Designing a minibinder for a type III secretion chaperone

The target is a type III secretion system chaperone from Pseudomonadota. The site is a largely hydrophobic surface where a helix lies beside a strand, with loops at its edges.

Target sequence: MNANLATRYGALNKILESLGMTLSDTEQCAGEGGYRIDFEKNFTIELQHLGGSDCRVSARIFSLGKSLQVQENQIKLALALFGELKNDMPDGVSTAISNHDNCLRLCVEIVSENKDIIMSQFQDFVHVAFAYKQTYFQHKGMT

Starting binder, 67 residues: ELSLEEYLEEKAAQVEDPDERRIIEILLEFAREFGGPNAERAAASLARAVVDFLERNRRRRRRRRRR

Structure prediction before any mutation:
């Protein structure tokens, strides 16, 4: 393990260590300094170092369809889910739609140096992101 | 300085495609009804992300579509 990389990656490194993972256990996105963790049930968390100790944590939810009609239905459902999960939504959650894959992601930025705070924020985010994705596909499956 | 509601109203007025305008109007309807501070902020960022996505894809569709 490269000790300089572990020292330089602040919250990202602390998350990996807490999960019992090494850099070789995760898939690194070439040229982006990002790491991917694949959980069961097709749930993927992406970690991106932002500089200093800061880390962006992202959860892939769904890819937007090709037609405006499909996109409209997907967006209606995505909006409704924020209402359903409002009592569980952590502070600082945002949504992004990535250019390269048109994938809607939930994101949070962890800006702490305290391991306990980092892991609490990470766990709260992962919990709500998993619930969001599972609920999305449950509702979509019913249509 | 535009609120999310004002921003979405301006974007809806600029859009020629009625299907794109309908998506923006759906976002606007939700923007008028939101409560809950954390979920409201996350949904507002979704609304802005969707507008950015529609604008990017409109340019790509115009480039590929001749008429």
């Amino acid at each position: 393990m490269n000790a300089n990389l572990a020292t330089r990656y602040g919250a990202l490194n602390k998350i990996l260590e807490s999960l019992g993972m090494t850099l070789s256990d995760t898939e690194q996105c070439a040229g982006e300094g990002g790491y991917r963790i694949d959980f069961e049930k097709n749930f993927t968390i992406e970690l991106q170092h932002l500089g200093g100790s800061d880390c962006r944590v992202s959860a892939r939810i769904f890819s937007l369809g090709k037609s405006l009609q499909v996109q409209e239905n997907q967006i209606k459902l995505a909006l409704a889910l924020f209402g359903e999960l409002k009592n569980d939504m952590p502070d600082g959650v945002s949504t992004a739609i990535s250019n390269h894959d048109n994938c809607l992601r939930l994101c949070v930025e962890i800006v702490s140096e305290n391991k306990d705070i980092i892991m609490s924020q990470f766990q709260d985010f992962v919990h709500v992101a998993f619930a969001y994705k599972q609920t999305y596909f449950q509702h979509k499956g019913m249509t | 300085e535009l609120s999310l509601e004002e921003y979405l109203e301006e974007k809806a007025a600029q859009v020629e495609d009625p299907d794109e305008r309908r998506i923006i109007e759906i976002l606007l309807e939700f923007a008028r009804e939101f409560g809950g501070p954390n979920a409201e902020r996350a949904a507002a960022s979704l609304a802005r992300a969707v507008v950015d996505f529609l604008e990017r894809n409109r340019r790509r569709r115009r480039r590929r579509r001749r008429r």

The structures and outcomes here all come from computer prediction, with no laboratory measurement behind them. Each mutant is made from the best design so far, called the reference, and compared with it. Changes are always in the binder, and the residues they touch belong to the target.

1. Phe30, on the binder's second helix, rests against target Leu79. True or false: changing Phe30 to Gln improves predicted binding? Result: True, and this becomes the reference. Gln30 still touches Leu79, while binder Ala39 and Ala49 pick up target Phe82 and Ala96. A more polar side chain may suit this position.

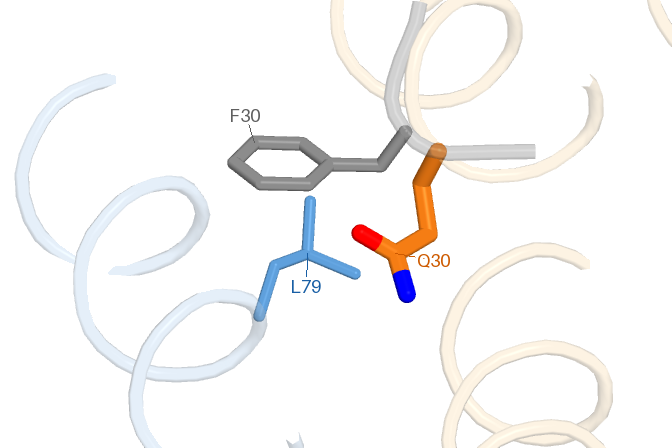
Phe30 to Gln beside Leu79, with the old side chain gray, the new one orange and target residues blue. Each close-up shows one of several predicted models, with close polar atoms joined by dashes; the description keeps to bonds found in a majority of the models.

2. Leu46, on the third helix, sits among target Ala78, Leu79, Phe82, Thr95 and Leu104. Does changing Leu46 to Ile help the modelled binder stick? Result: No, predicted binding worsens. Ile46 loses Ala78 and Leu104, and nearby contacts fall away too. Branching close to the backbone probably keeps it from filling this pocket.

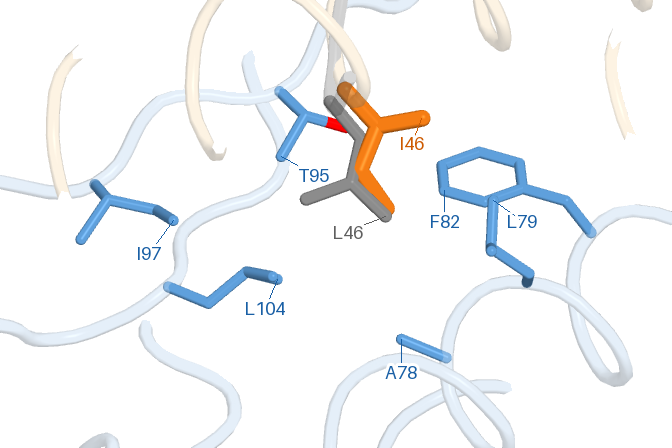
Leu46 to Ile with target Ala78, Leu79, Phe82, Thr95, Ile97 and Leu104.

3. Glu20 grazes target Leu68, Arg22 forms a salt bridge with Glu72, and Arg56 hydrogen-bonds to Asp-like polar residue Asn99. What should we expect from Glu20 to Arg, Arg22 to Ala and Arg56 to Lys? Result: Much weaker predicted engagement. Arg20 and Ala22 make no lasting contact, and Lys56 touches Asn99 without the hydrogen bond. The lost polar links are plausible causes, but their effects cannot be separated.

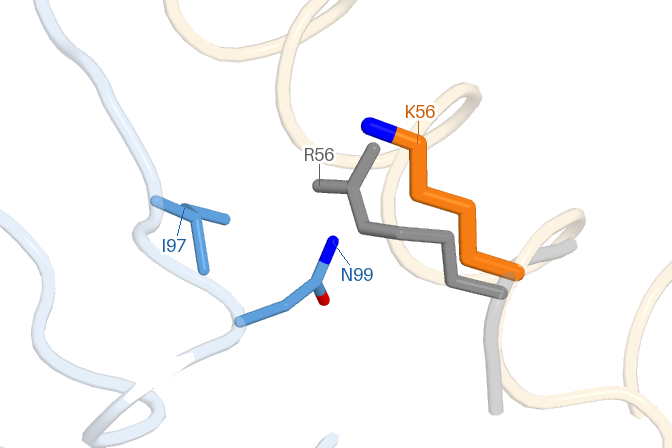
Arg56 to Lys near target Ile97 and Asn99.

4. Ala39, in a loop, touches target Phe82, Lys86 and Met89, while Val50 meets Ile75 and Arg61 meets Leu68. True or false: Ala39 to Gly, Val50 to Asn and Arg61 to Met together outperform the reference? Result: False, predicted binding is far worse. The model finds no convincing placement for the binder. Putting polar Asn against greasy Ile75 could be costly, though either other change may contribute.

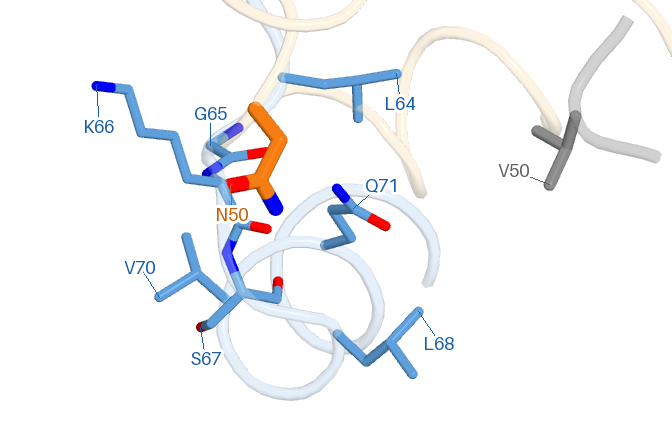
Val50 to Asn overlaid on the reference pose, with target residues including Leu64, Leu68 and Gln71.

5. Would Ala39 to Val, on its own, tighten the hold on target Phe82, Lys86 and Met89? Result: No, predicted binding stays roughly level, and the reference is kept. Val39 has the same neighbours, so this loop position apparently has room for extra bulk without rewarding it.

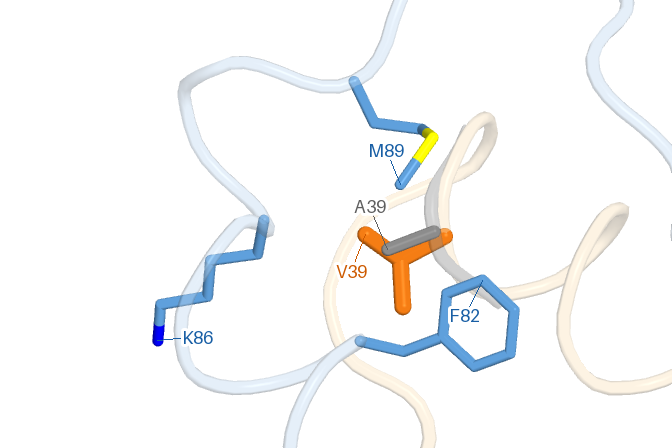
Ala39 to Val beside target Phe82, Lys86 and Met89.

6. Asp19 touches target Leu68, Leu46 occupies the pocket, and Arg56 bonds to Asn99. What follows from Asp19 to Tyr, Leu46 to His and Arg56 to Tyr? Result: Engagement is expected to be far weaker, and no reliable binding arrangement emerges. Burying polar His among hydrophobic side chains is a likely problem, but it is not tested alone.

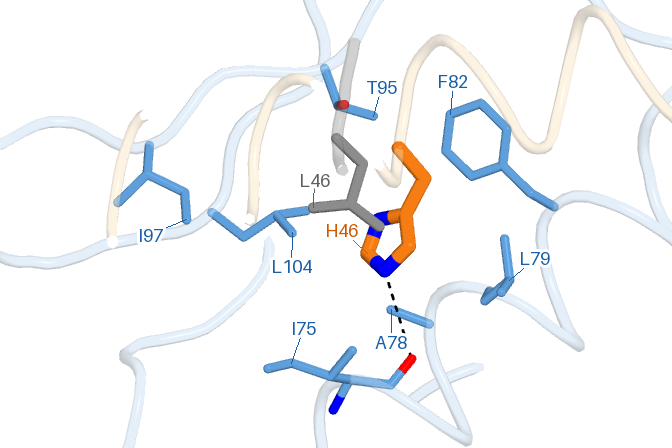
Leu46 to His with target residues including Ile75, Leu79, Phe82 and Leu104.

7. Ile23 contacts target Leu68 and Glu72, Leu27 contacts Leu79, and Val50 contacts Ile75. True or false: Ile23 to Leu, Leu27 to Val and Val50 to Ile give a better predicted binder? Result: False, it underperforms. Leu23 trades Leu68 for Ile75, while the other two keep their partners. Binder Arg22 loses its packing against Glu72 and comes close to the target's Lys76, also positive. These modest changes may shift the helix into a less favorable position.

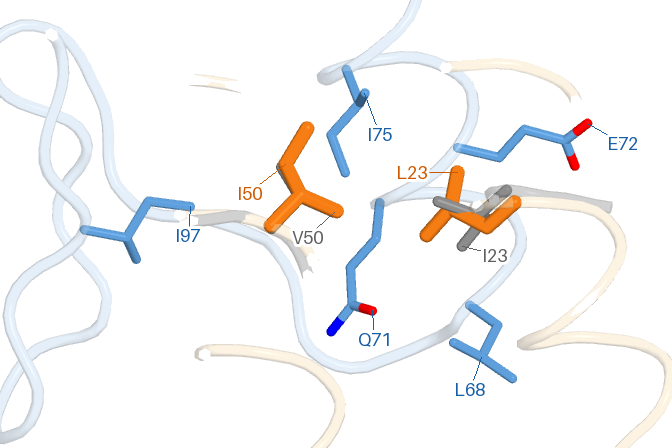
Ile23 to Leu and Val50 to Ile near target Leu68, Gln71, Glu72, Ile75 and Ile97.

8. Asp17 brushes target Leu68, Asp19 rests on it, and Phe53 lies against Leu64, Gln71, Ile97 and Asn102. Do Asp17 to Phe, Asp19 to Ile and Phe53 to Met improve the grip? Result: No, computed binding is about the same, so the reference stands. Phe17 finds no steady partner, Ile19 adds Gln69, and Met53 keeps only Gln71 and Ile97. Gains and losses may cancel.

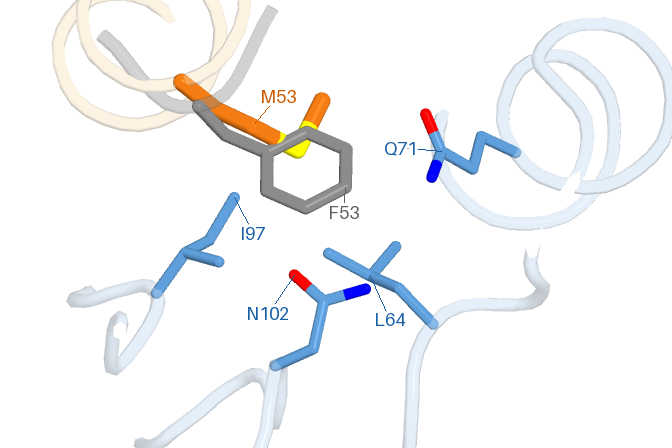
Phe53 to Met among target Leu64, Gln71, Ile97 and Asn102.

9. Ala43, on the third helix, faces target Phe82. How does Ala43 to Ser affect engagement? Result: It is predicted to weaken. Ser43 still touches Phe82, so the contacts offer no explanation. Its hydroxyl may be poorly suited to this nonpolar spot.

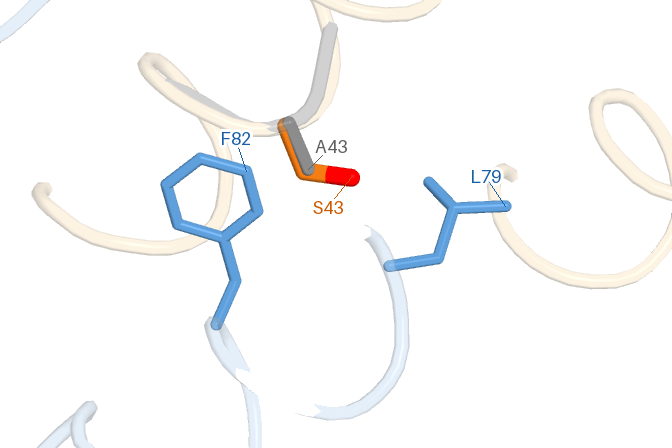
Ala43 to Ser near target Leu79 and Phe82.

10. Asn38, in the loop, hydrogen-bonds to the backbone of target Met89 and lies along Met89, Pro90 and Asp91. True or false: Asn38 to Arg beats the reference? Result: False, the two are predicted to roughly tie, and Asn stays. Arg38 retains only Asp91, and binder Ala42 loses its backbone hydrogen bond to target Thr95. These particular links appear dispensable.

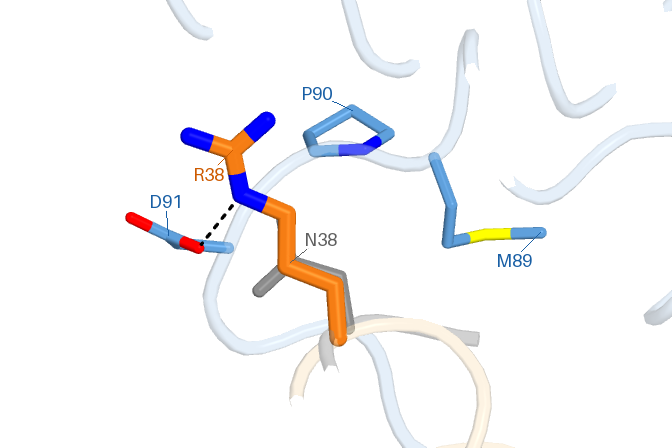
Asn38 to Arg beside target Met89, Pro90 and Asp91.

11. Phe53 spans target Leu64, Gln71, Ile97 and Asn102. Does the binder hold on better with Phe53 changed to Leu? Result: No, modelled binding gets worse. Leu53 reaches only Ile97. This patch probably needs more reach, which the longer Met in mutant 8 may have partly supplied.

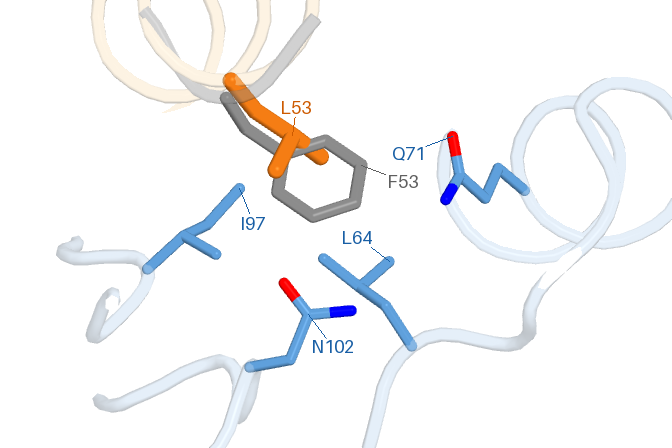
Phe53 to Leu among target Leu64, Gln71, Ile97 and Asn102.

12. Glu20, on the second helix, makes only glancing contact with target Leu68. What is the consequence of Glu20 to Phe? Result: Probably weaker engagement, according to the prediction. Phe20 makes no consistent target contact. So small a contact loss hardly explains the drop, and Glu may instead help stabilize the binder's own helix.

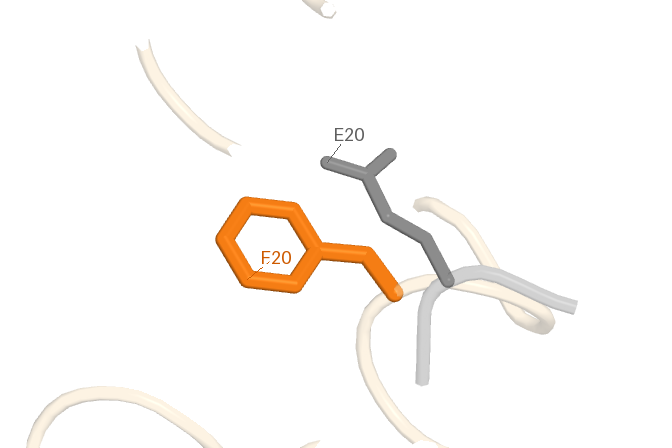
Glu20 to Phe, with no target residue near enough to draw.

13. Leu46 is surrounded by target Ala78, Leu79, Phe82, Thr95 and Leu104. True or false: Leu46 to Phe raises predicted affinity? Result: True, and this becomes the reference. Phe46 keeps all those partners and adds Ile75. Binder Ile23 also reaches Ile75, and Ala42 gains target Met89, though some other contacts go, including Ala42's hydrogen bond to Thr95. The larger nonpolar ring likely fills the pocket more completely.

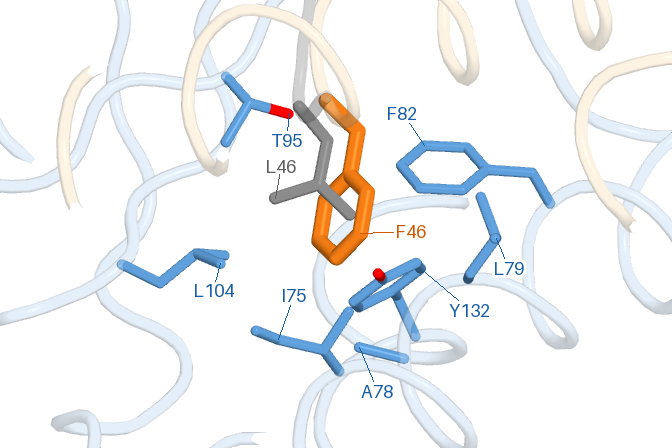
Leu46 to Phe with target Ile75, Ala78, Leu79, Phe82, Thr95, Leu104 and Tyr132.

14. Gln30 touches target Leu79, Phe34 lies on Leu79, Phe82 and Gly83, and Ala39 touches Lys86. Do Gln30 to Tyr, Phe34 to Tyr and Ala39 to Met make the binder stick better? Result: Yes, predicted binding improves, and all three carry into the new reference. Tyr30 stays on Leu79, but Tyr34 and Met39 have no steady target contact. Binder Leu27 regains Leu79 and Ala42 recovers its bond to Thr95, while Asn38 lets go of Met89 and Pro90. The binder may settle differently, and no single change can take the credit.

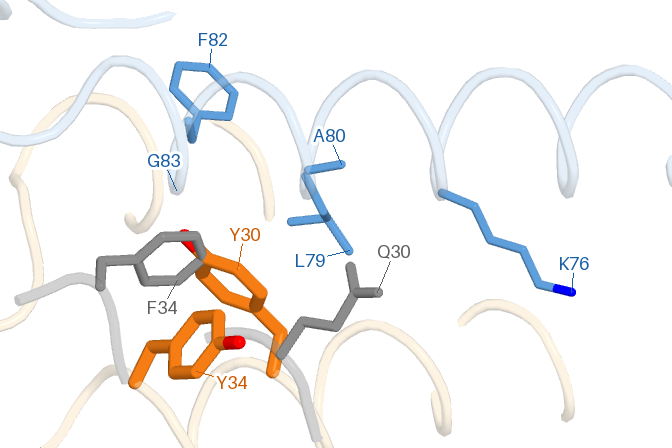
Gln30 to Tyr and Phe34 to Tyr near target Lys76, Leu79, Ala80, Phe82 and Gly83.

15. Ala43 still sits against target Phe82. What would Ala43 to Ile do to engagement? Result: The prediction is weaker binding. Ile43 keeps Phe82 and binder Arg41 gains a salt bridge to target Asp91, but Ala42 loses Val93 and its bond to Thr95. The bulk probably nudges the helix off the target strand. Together with the Ser result, this suggests a spot suited to something small and nonpolar.

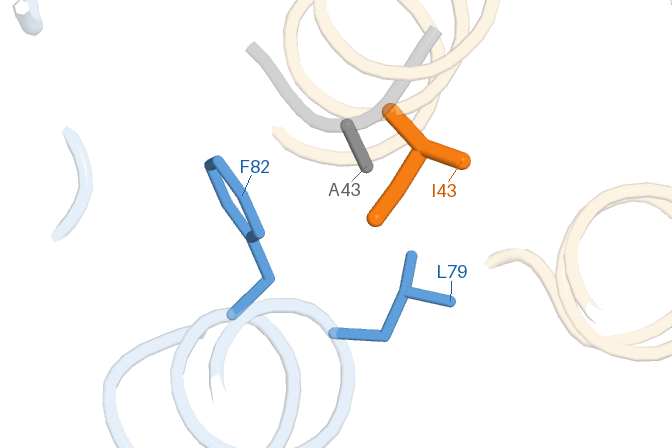
Ala43 to Ile near target Leu79 and Phe82.

16. Arg41, early in the third helix, skims target Gly92 and Val93. True or false: Arg41 to Val outperforms the reference? Result: False, predicted binding is about equal, and Arg stays. Val41 only brushes Val93 and Ser94, so neither side chain seems to contribute much.

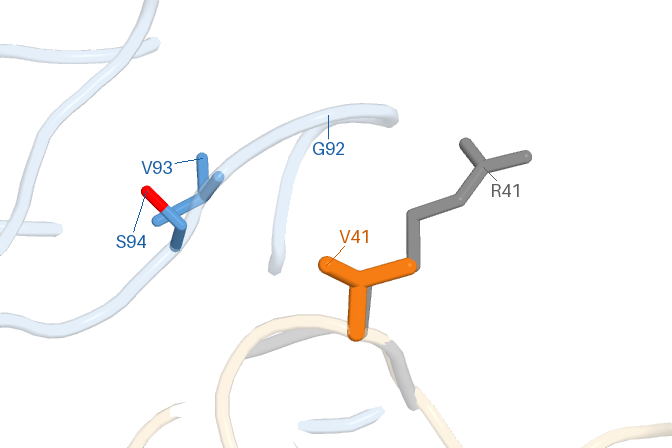
Arg41 to Val beside target Gly92, Val93 and Ser94.

17. Glu20 now rests on target Leu68, Ile26 on Glu72 and Lys76, and Phe46 in the pocket. Do Glu20 to Val, Ile26 to Val and Phe46 to Tyr strengthen binding? Result: No, predicted binding is much worse, with no trustworthy placement on the target. Burying the Tyr hydroxyl is one suspect, but replacing Glu20 has already hurt on its own, and the shorter Val26 may also matter.

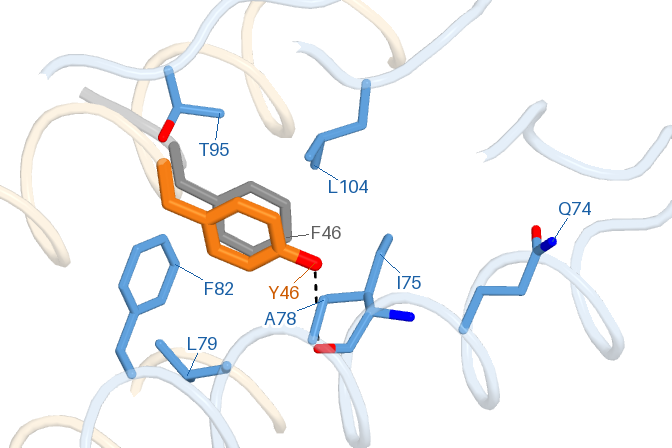
Phe46 to Tyr with target Gln74, Ile75, Ala78, Leu79, Phe82, Thr95 and Leu104.

The best design overall is mutant 14, which differs from the start by Phe30 to Tyr, Phe34 to Tyr, Ala39 to Met and Leu46 to Phe. It is predicted to bind far better than the starting binder, and its interface is modelled with confidence.

Final sequence: ELSLEEYLEEKAAQVEDPDERRIIEILLEYAREYGGPNMERAAASFARAVVDFLERNRRRRRRRRRR

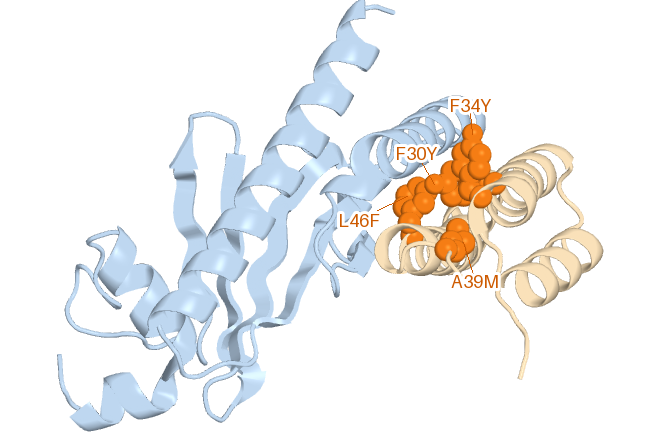
The final complex, with the target pale blue, the binder pale orange and side chains that differ from the start as orange spheres.

So what does this target want? The predictions favor a large nonpolar side chain at binder position 46, with Phe ahead of Leu and Leu ahead of Ile, filling the pocket lined by target Ile75, Ala78, Leu79, Phe82, Thr95 and Leu104. They also favor small, nonpolar Ala43 against target Phe82, and the reach of Phe53 across target Leu64, Gln71, Ile97 and Asn102. Position 30 does well with a polar-tipped side chain beside target Leu79, although Tyr succeeds only as part of a group.

Around that core, the best model keeps binder Ile23, Ile26, Leu27 and Val50 against the target helix, with Ala42 and Ser45 hydrogen-bonded to the strand. Arg22 pairs with target Glu72 and Arg56 with target Asn99, and both look worth keeping, though neither is tested alone. Binder positions 38, 39 and 41 are more forgiving. The predictions argue against extra bulk or a hydroxyl at 43, Leu at 53 and replacing Glu20, and, less certainly because those changes come in groups, against polar groups at 46 or 50.